Client: Which surface of the target does my minibinder cover? The target is gluconokinase from Agaricomycotina, possibly just one domain of it.

Target: MLTISQGVSGTGKSTLGAALSKALRLPFIDGDDLHPQSNVDKMSRGDPLTDADRQPWLETIRRKAVSGVLSQLGDDHGSHPEPNTMSETEKTLDERSMVGHNGQPSLVWDEDQKPGIIIACSALKGRYRSVLRGETLSEAEGSKHSGKLPTWFVYMKGSREVLTNRMMKRQGHFMKAEMLDSQLKTLESPEDEEGVVTVLIEWSTEDQVREVVRGLGSST

Starting binder, 64 residues: QKKTYEQAKTEFFYLTNEIERLQEKLKRGDFASEEERKEAQRLYEENRRKAAELFRGRLSDDAQ

In silico complex, binder last:
Amino acid sequence: MLTISQGVSGTGKSTLGAALSKALRLPFIDGDDLHPQSNVDKMSRGDPLTDADRQPWLETIRRKAVSGVLSQLGDDHGSHPEPNTMSETEKTLDERSMVGHNGQPSLVWDEDQKPGIIIACSALKGRYRSVLRGETLSEAEGSKHSGKLPTWFVYMKGSREVLTNRMMKRQGHFMKAEMLDSQLKTLESPEDEEGVVTVLIEWSTEDQVREVVRGLGSST
Amino acid sequence: QKKTYEQAKTEFFYLTNEIERLQEKLKRGDFASEEERKEAQRLYEENRRKAAELFRGRLSDDAQ
Repeated sequence: MLTISQGVSGTGKSTLGAALSKALRLPFIDGDDLHPQSNVDKMSRGDPLTDADRQPWLETIRRKAVSGVLSQLGDDHGSHPEPNTMSETEKTLDERSMVGHNGQPSLVWDEDQKPGIIIACSALKGRYRSVLRGETLSEAEGSKHSGKLPTWFVYMKGSREVLTNRMMKRQGHFMKAEMLDSQLKTLESPEDEEGVVTVLIEWSTEDQVREVVRGLGSST
Repeated sequence: QKKTYEQAKTEFFYLTNEIERLQEKLKRGDFASEEERKEAQRLYEENRRKAAELFRGRLSDDAQ
């Protein structure tokens, strides 16, 4: 299962993503770390990314999610206690940690123990979310599992007033409301889409995690 | 004072939208005066510098 912590800047996507990683014992990746070098170079020059620039980035996020889940399905059942990064998950293939009831190593797979990954991504437009769901992947993707990975967005919802107050109070630094309004205007709300859990940004991280776990559990 | 990571990302997003808007206006040339065109060009260049500085500063902070 791919779970994306989603929302505008300032909603706490990485904080919730890390907390979900810990609670669910799944790897966490910040999607911004997956930009191709050409996008990094453009942004370093102050050049805006186009949707053509974003397309390969979003596809990379999807491929990383599929690859990460496939790695977990290979040999690894509940032996990965490290909730933080993909590299931690990939390092801990320990076949000897699995012991059956007759003393032999065994895989303890059940339907309640599902592989997954958590990725932070703003995913502001429905078209971006479609790419992340695997609905628009090219034939060059090549993965037979790419379109079959269940995908959830955790929409971190905040009113303009709540978001403004959070951004104005952080470290005594002032942010103009028009900068926040630029993101809010771009956001195509995912609330009515399938595979979305909505949390409020004013909730505690613990309450947000609890709601996500409830929403994911009830929708499988 | 140093901007937070999230503040820098929000400002970067805003600046890139303004850069796109100014670029389109400069391409169309729909200005009431040469002074307005020169100001739009100045803002375009200034906003590109600010966006680049914010992004590069973000890369440096990730090293901490």

Consultant: It covers two patches. The binder's first helix lies across target M167, M175 and M179 and nearby L124, S182, Q183 and T186. Both its helices meet the target stretch from V40 to P48. The structures are computed, and each effect on binding is a judgment from a modelled interface, not a measurement.

Client: Does K3→L/T10→I strengthen, weaken or preserve binding? Binder K3, in a loop, has no steady contact, while T10, on the first helix, rests against target M167, M175 and M179.

Consultant: Strengthens it, by this prediction, so this becomes the working design. The pose shifts: I10 meets target G10 and Q171, and its backbone hydrogen-bonds to S9. L3 finds no lasting partner. A greasier side chain may suit this methionine-rich area, but neither replacement can take sole credit.

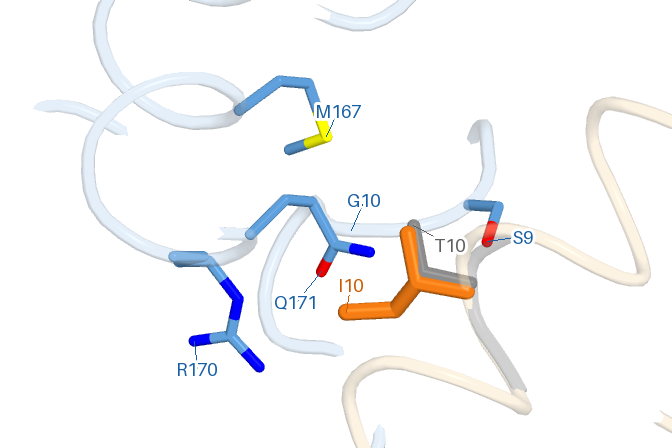
T10→I near target S9, G10, M167, R170 and Q171, with the old binder laid onto the new pose, the old side chain gray, the new orange and target residues blue. These views use one predicted model apiece and draw its polar contacts as dashes; the text follows the consensus of the predictions, so the two can differ.

Client: What does F55→H do to the complex? That second-helix ring lies against target V40, M43 and S44.

Consultant: It greatly weakens predicted binding, so F55 stays. No reliable pose emerges. Histidine is smaller and more polar, and probably covers the valine and methionine poorly.

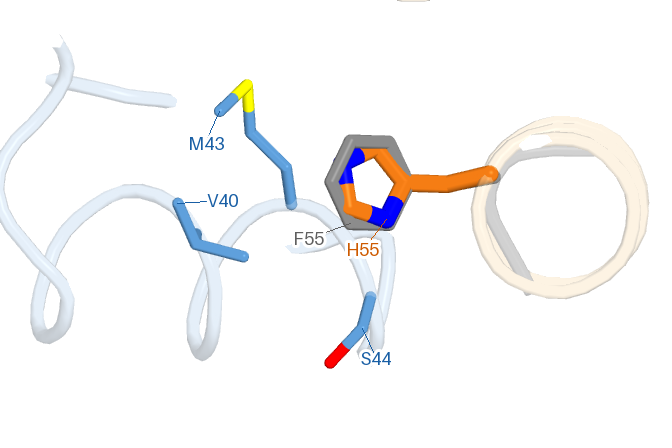
F55→H beside target V40, M43 and S44.

Client: Is L15→V/N17→E a help, a hindrance or neither? On the first helix, L15 touches target M179, while N17 hydrogen-bonds to target S182 and T186 and touches Q183.

Consultant: A large predicted hindrance, and the pair is dropped. The binder cannot be placed with confidence. Glutamate cannot donate hydrogen bonds as asparagine does, and valine has less reach than leucine, so either might be responsible.

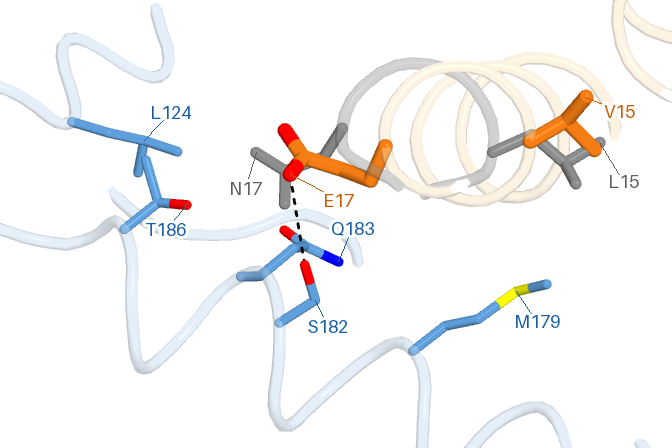
L15→V/N17→E with target L124, M179, S182, Q183 and T186.

Client: Is the E11→L variant predicted to be the better binder? E11, on the first helix, leans on target M175.

Consultant: Yes, predicted better, and L11 joins the working design. It nestles against target F174 and M179, and the pose shifts so that binder E6 and Q7 hydrogen-bond to the backbones of target G10 and M167, respectively. This oily patch probably prefers hydrocarbon to a charge that needs water.

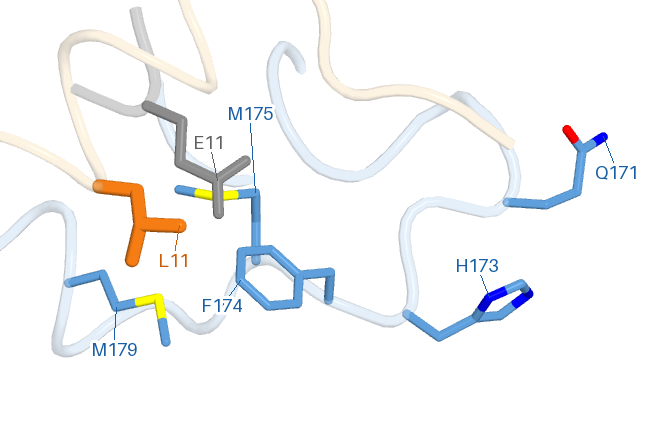
E11→L among target Q171, H173, F174, M175 and M179.

Client: Would binding suffer with F13→E/R56→K? First-helix F13 sits against target L124, S182, Q183 and T186, and second-helix R56 hydrogen-bonds to the backbone of target S44.

Consultant: Yes, it is expected to suffer, so neither is kept. In a shifted pose, E13 hydrogen-bonds to target S9 but lies near the like-charged D32, and K56 only grazes target S44. Lost ring packing, repulsion and the missing backbone bond could all contribute.

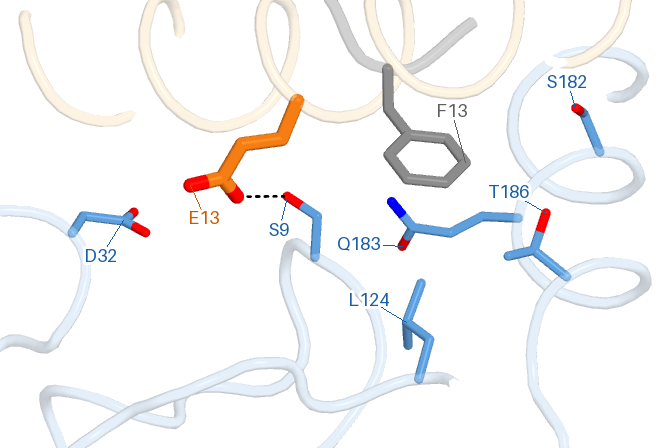
F13→E with target S9, D32, L124, S182, Q183 and T186.

Client: What is your estimate for I10→A/I19→A? Binder I10 now contacts target S9, M167, M175, M179 and L180, and I19, farther along that helix, touches target P48.

Consultant: Weaker binding, by this prediction, so both isoleucines stay. A10 merely brushes the methionines, and A19 has no steady contact. Alanine seems too short at one or both sites.

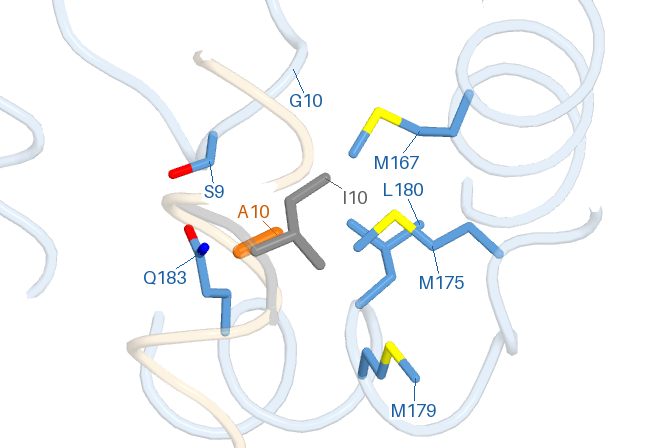
I10→A facing target S9, M167, M175, M179 and L180.

Client: What does T16→V do? This first-helix threonine also rests on target P48.

Consultant: Nothing notable to predicted strength, and T16 is retained. The pose shifts, leaving valine just within reach of target R54. The threonine hydroxyl appears dispensable.

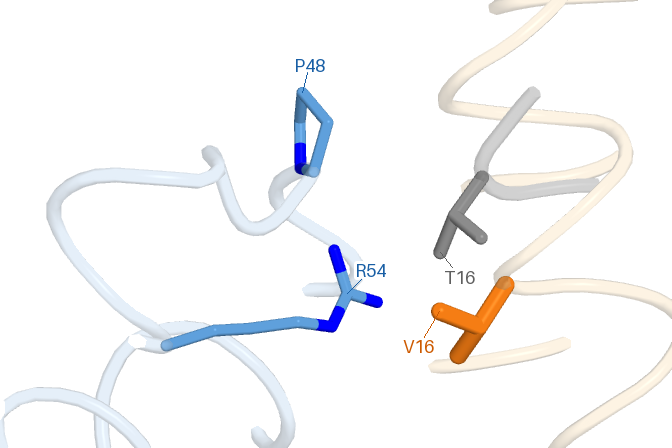
T16→V near target P48 and R54.

Client: What is your verdict on L11→K, replacing the leucine against target F174 and M179?

Consultant: A predicted hindrance, so L11 stays. Lysine lies along target F174 and M175, and the shifted binder loses its hydrogen bonds to target G10 and M167. Leucine outranks both glutamate and lysine, suggesting that either charge is unwelcome here.

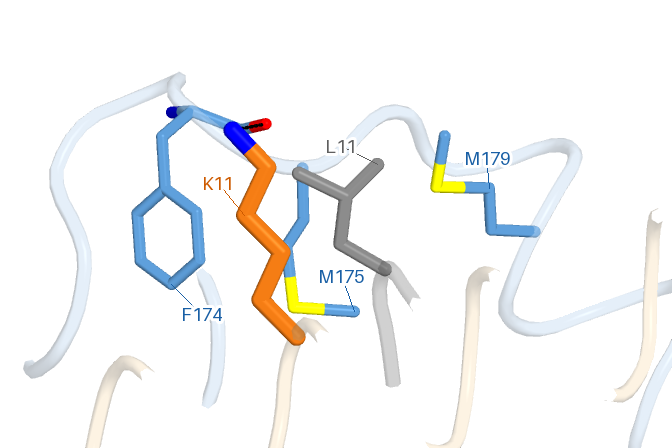
L11→K beside target F174, M175 and M179.

Client: Is F13→I/R58→L predicted to bind better? Binder F13 covers target L124, S182, Q183 and T186, while second-helix R58 currently has no stable partner.

Consultant: No, predicted far worse, with no trustworthy pose, so the working design stands. I suspect that branched isoleucine cannot replace the broad ring, though this step does not separate the replacements.

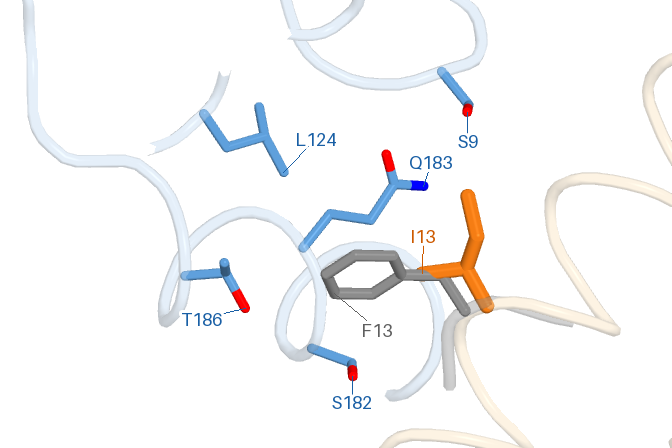
F13→I with target S9, L124, S182, Q183 and T186.

Client: Would binding suffer with Q7→M/I10→V? First-helix Q7 touches target M167 and M175 and hydrogen-bonds to the M167 backbone. Binder I10 meets the target's methionine cluster, S9 and L180.

Consultant: No, it is predicted to hold steady, though the pair is not adopted. M7 lies against target M167 and Q171, while V10 keeps the isoleucine's partners except M167. Nonpolar packing plausibly makes up for the lost hydrogen bond.

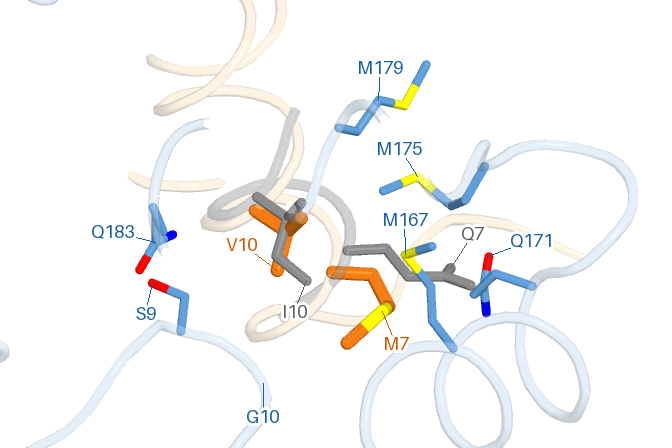
Q7→M/I10→V among target S9, M167, Q171, M175 and M179.

Client: Does F13→Y/A52→L strengthen, weaken or preserve binding? Binder F13 occupies the patch around target L124 and Q183, and second-helix A52 sits against target R45.

Consultant: Weakens it sharply, by this prediction, and both are set aside. There is no dependable pose to explain why. Both add bulk, so crowding at either site is possible.

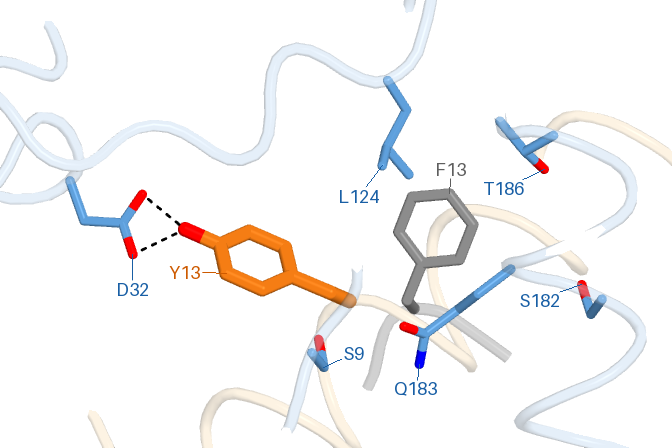
F13→Y with target S9, D32, L124, S182, Q183 and T186.

Client: What does T16→I do to the complex, given that threonine's contact with target P48?

Consultant: Nothing notable is predicted, so T16 remains. The pose shifts, and isoleucine skims target M43, D47 and R54. Together with valine, this suggests a tolerant position where extra hydrocarbon earns little.

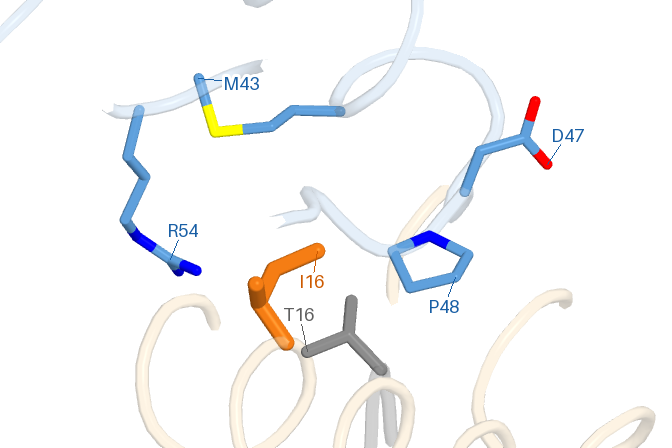
T16→I near target M43, D47, P48 and R54.

Client: Is F12→Y/D61→K a help or a hindrance? First-helix F12 lies on target M43, and binder D61, in the tail loop, has no steady contact.

Consultant: A predicted help, and both enter the working design. Y12 still lies on target M43, while K61 reaches target D33. Swapping a negative charge for a positive one near that aspartate may be favorable, but no salt bridge is seen, and neither replacement is tested alone.

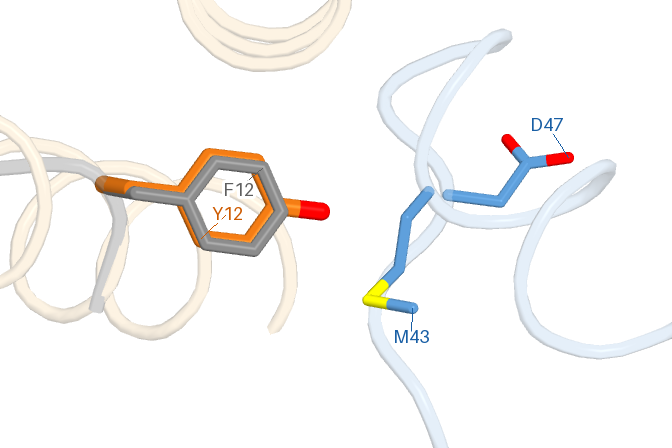
F12→Y beside target M43 and D47.

Client: Is E6→K/A52→L predicted to be the better binder? First-helix E6 hydrogen-bonds to the backbone of target G10, and binder A52 touches target R45.

Consultant: No, predicted far worse, so neither carries forward. K6 has no lasting contact, L52 presses on target R45 and G46, and the shifted pose separates binder I10 from target M167. The lost bond or the added bulk could be to blame.

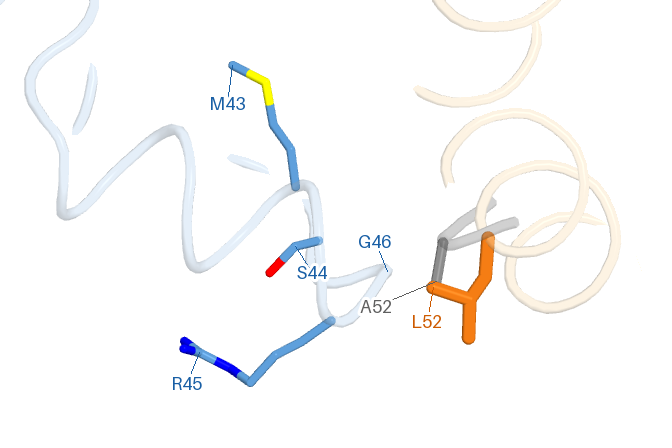
A52→L against target M43, S44, R45 and G46.

Client: Would binding suffer with Q1→K? The binder's first residue only grazes target Q171.

Consultant: No, it is expected to hold steady, and Q1 stays. K1 brushes target F174, which binder L3 now contacts too. This tip is probably too peripheral to matter much.

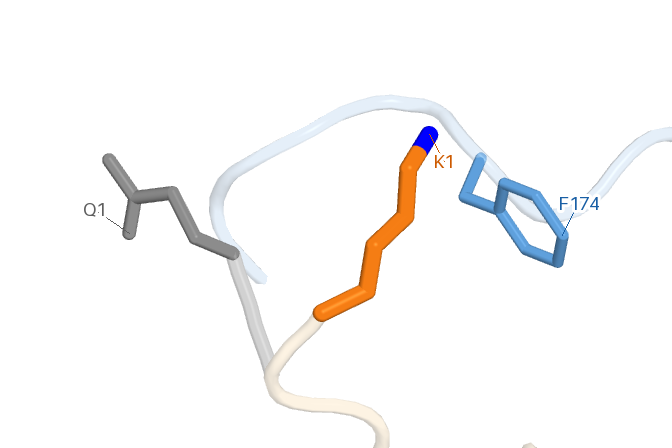
Q1→K near target F174, with the old binder laid onto the new pose.

Client: What is your estimate for I10→D/A51→Q? Binder I10 sits in the target's methionine cluster, and second-helix A51 lightly touches target M43 and G46.

Consultant: Much weaker predicted binding, so the working design is unchanged. The binder adopts a different pose, in which D10 leaves the methionines, touches target S9 and hydrogen-bonds to the G10 backbone. Q51 scarcely reaches target G46. The cost of burying aspartate is a likely cause, though Q51 may share the blame.

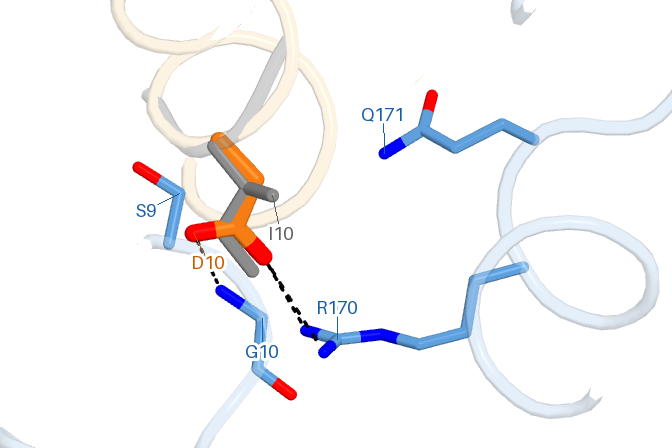
I10→D near target S9, G10, R170 and Q171, with the old binder laid onto the new pose.

Client: What does A52→L do by itself, at that contact with target R45?

Consultant: It greatly weakens the modelled complex, so A52 stays. Leucine still meets target R45, and binder R48 gains a hydrogen bond to that residue's backbone, but binder R56 stops packing against target S44. These modest changes hardly explain so large a drop, though space may be tight. Leucine could therefore account for both earlier losses that include it, leaving F13→Y and E6→K unresolved.

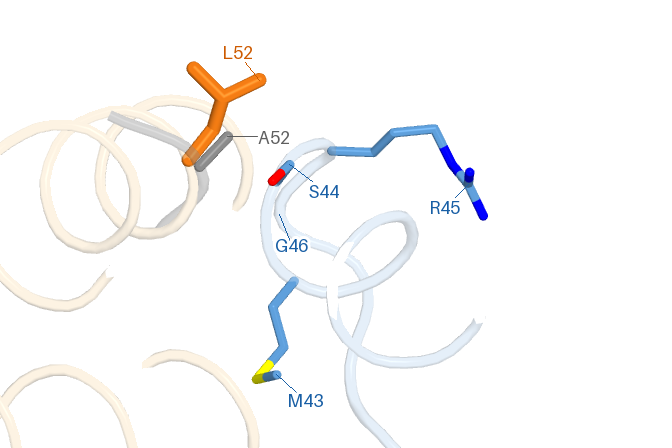
A52→L alone, with target M43, S44, R45 and G46.

Client: Which design ranks best overall?

Consultant: The one carrying K3→L/T10→I/E11→L/F12→Y/D61→K. It is predicted to bind far better than the start, with a confidently modelled interface.

Final binder: QKLTYEQAKILYFYLTNEIERLQEKLKRGDFASEEERKEAQRLYEENRRKAAELFRGRLSKDAQ

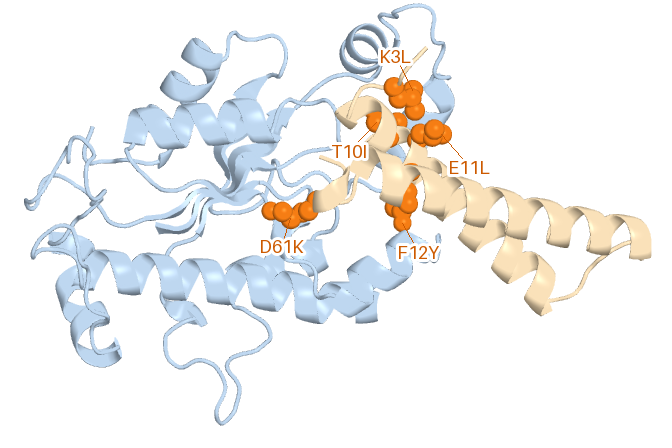
The whole final complex, with the target pale blue, the binder pale orange and side chains that differ from the start as orange spheres.

Client: So what does this target want from a binder?

Consultant: The predictions favor nonpolar side chains against the target's methionines: leucine at binder position 11, and isoleucine or perhaps valine at 10. They favor phenylalanine at 55 against target V40, M43 and S44, a small alanine at 52 against target R45, and phenylalanine at 13 by target L124. The evidence for 10 and 13 comes only from paired replacements, as does that for Y12 with K61.

Around this core, binder E6, Q7 and R56 hydrogen-bond to the target backbone, while K9 and R48 form salt bridges with target D32 and D47. Binder positions 1 and 16 look tolerant. The predictions argue against charge at 11, histidine at 55 and leucine at 52, and, less directly, against alanine or aspartate at 10 and losing the ring at 13.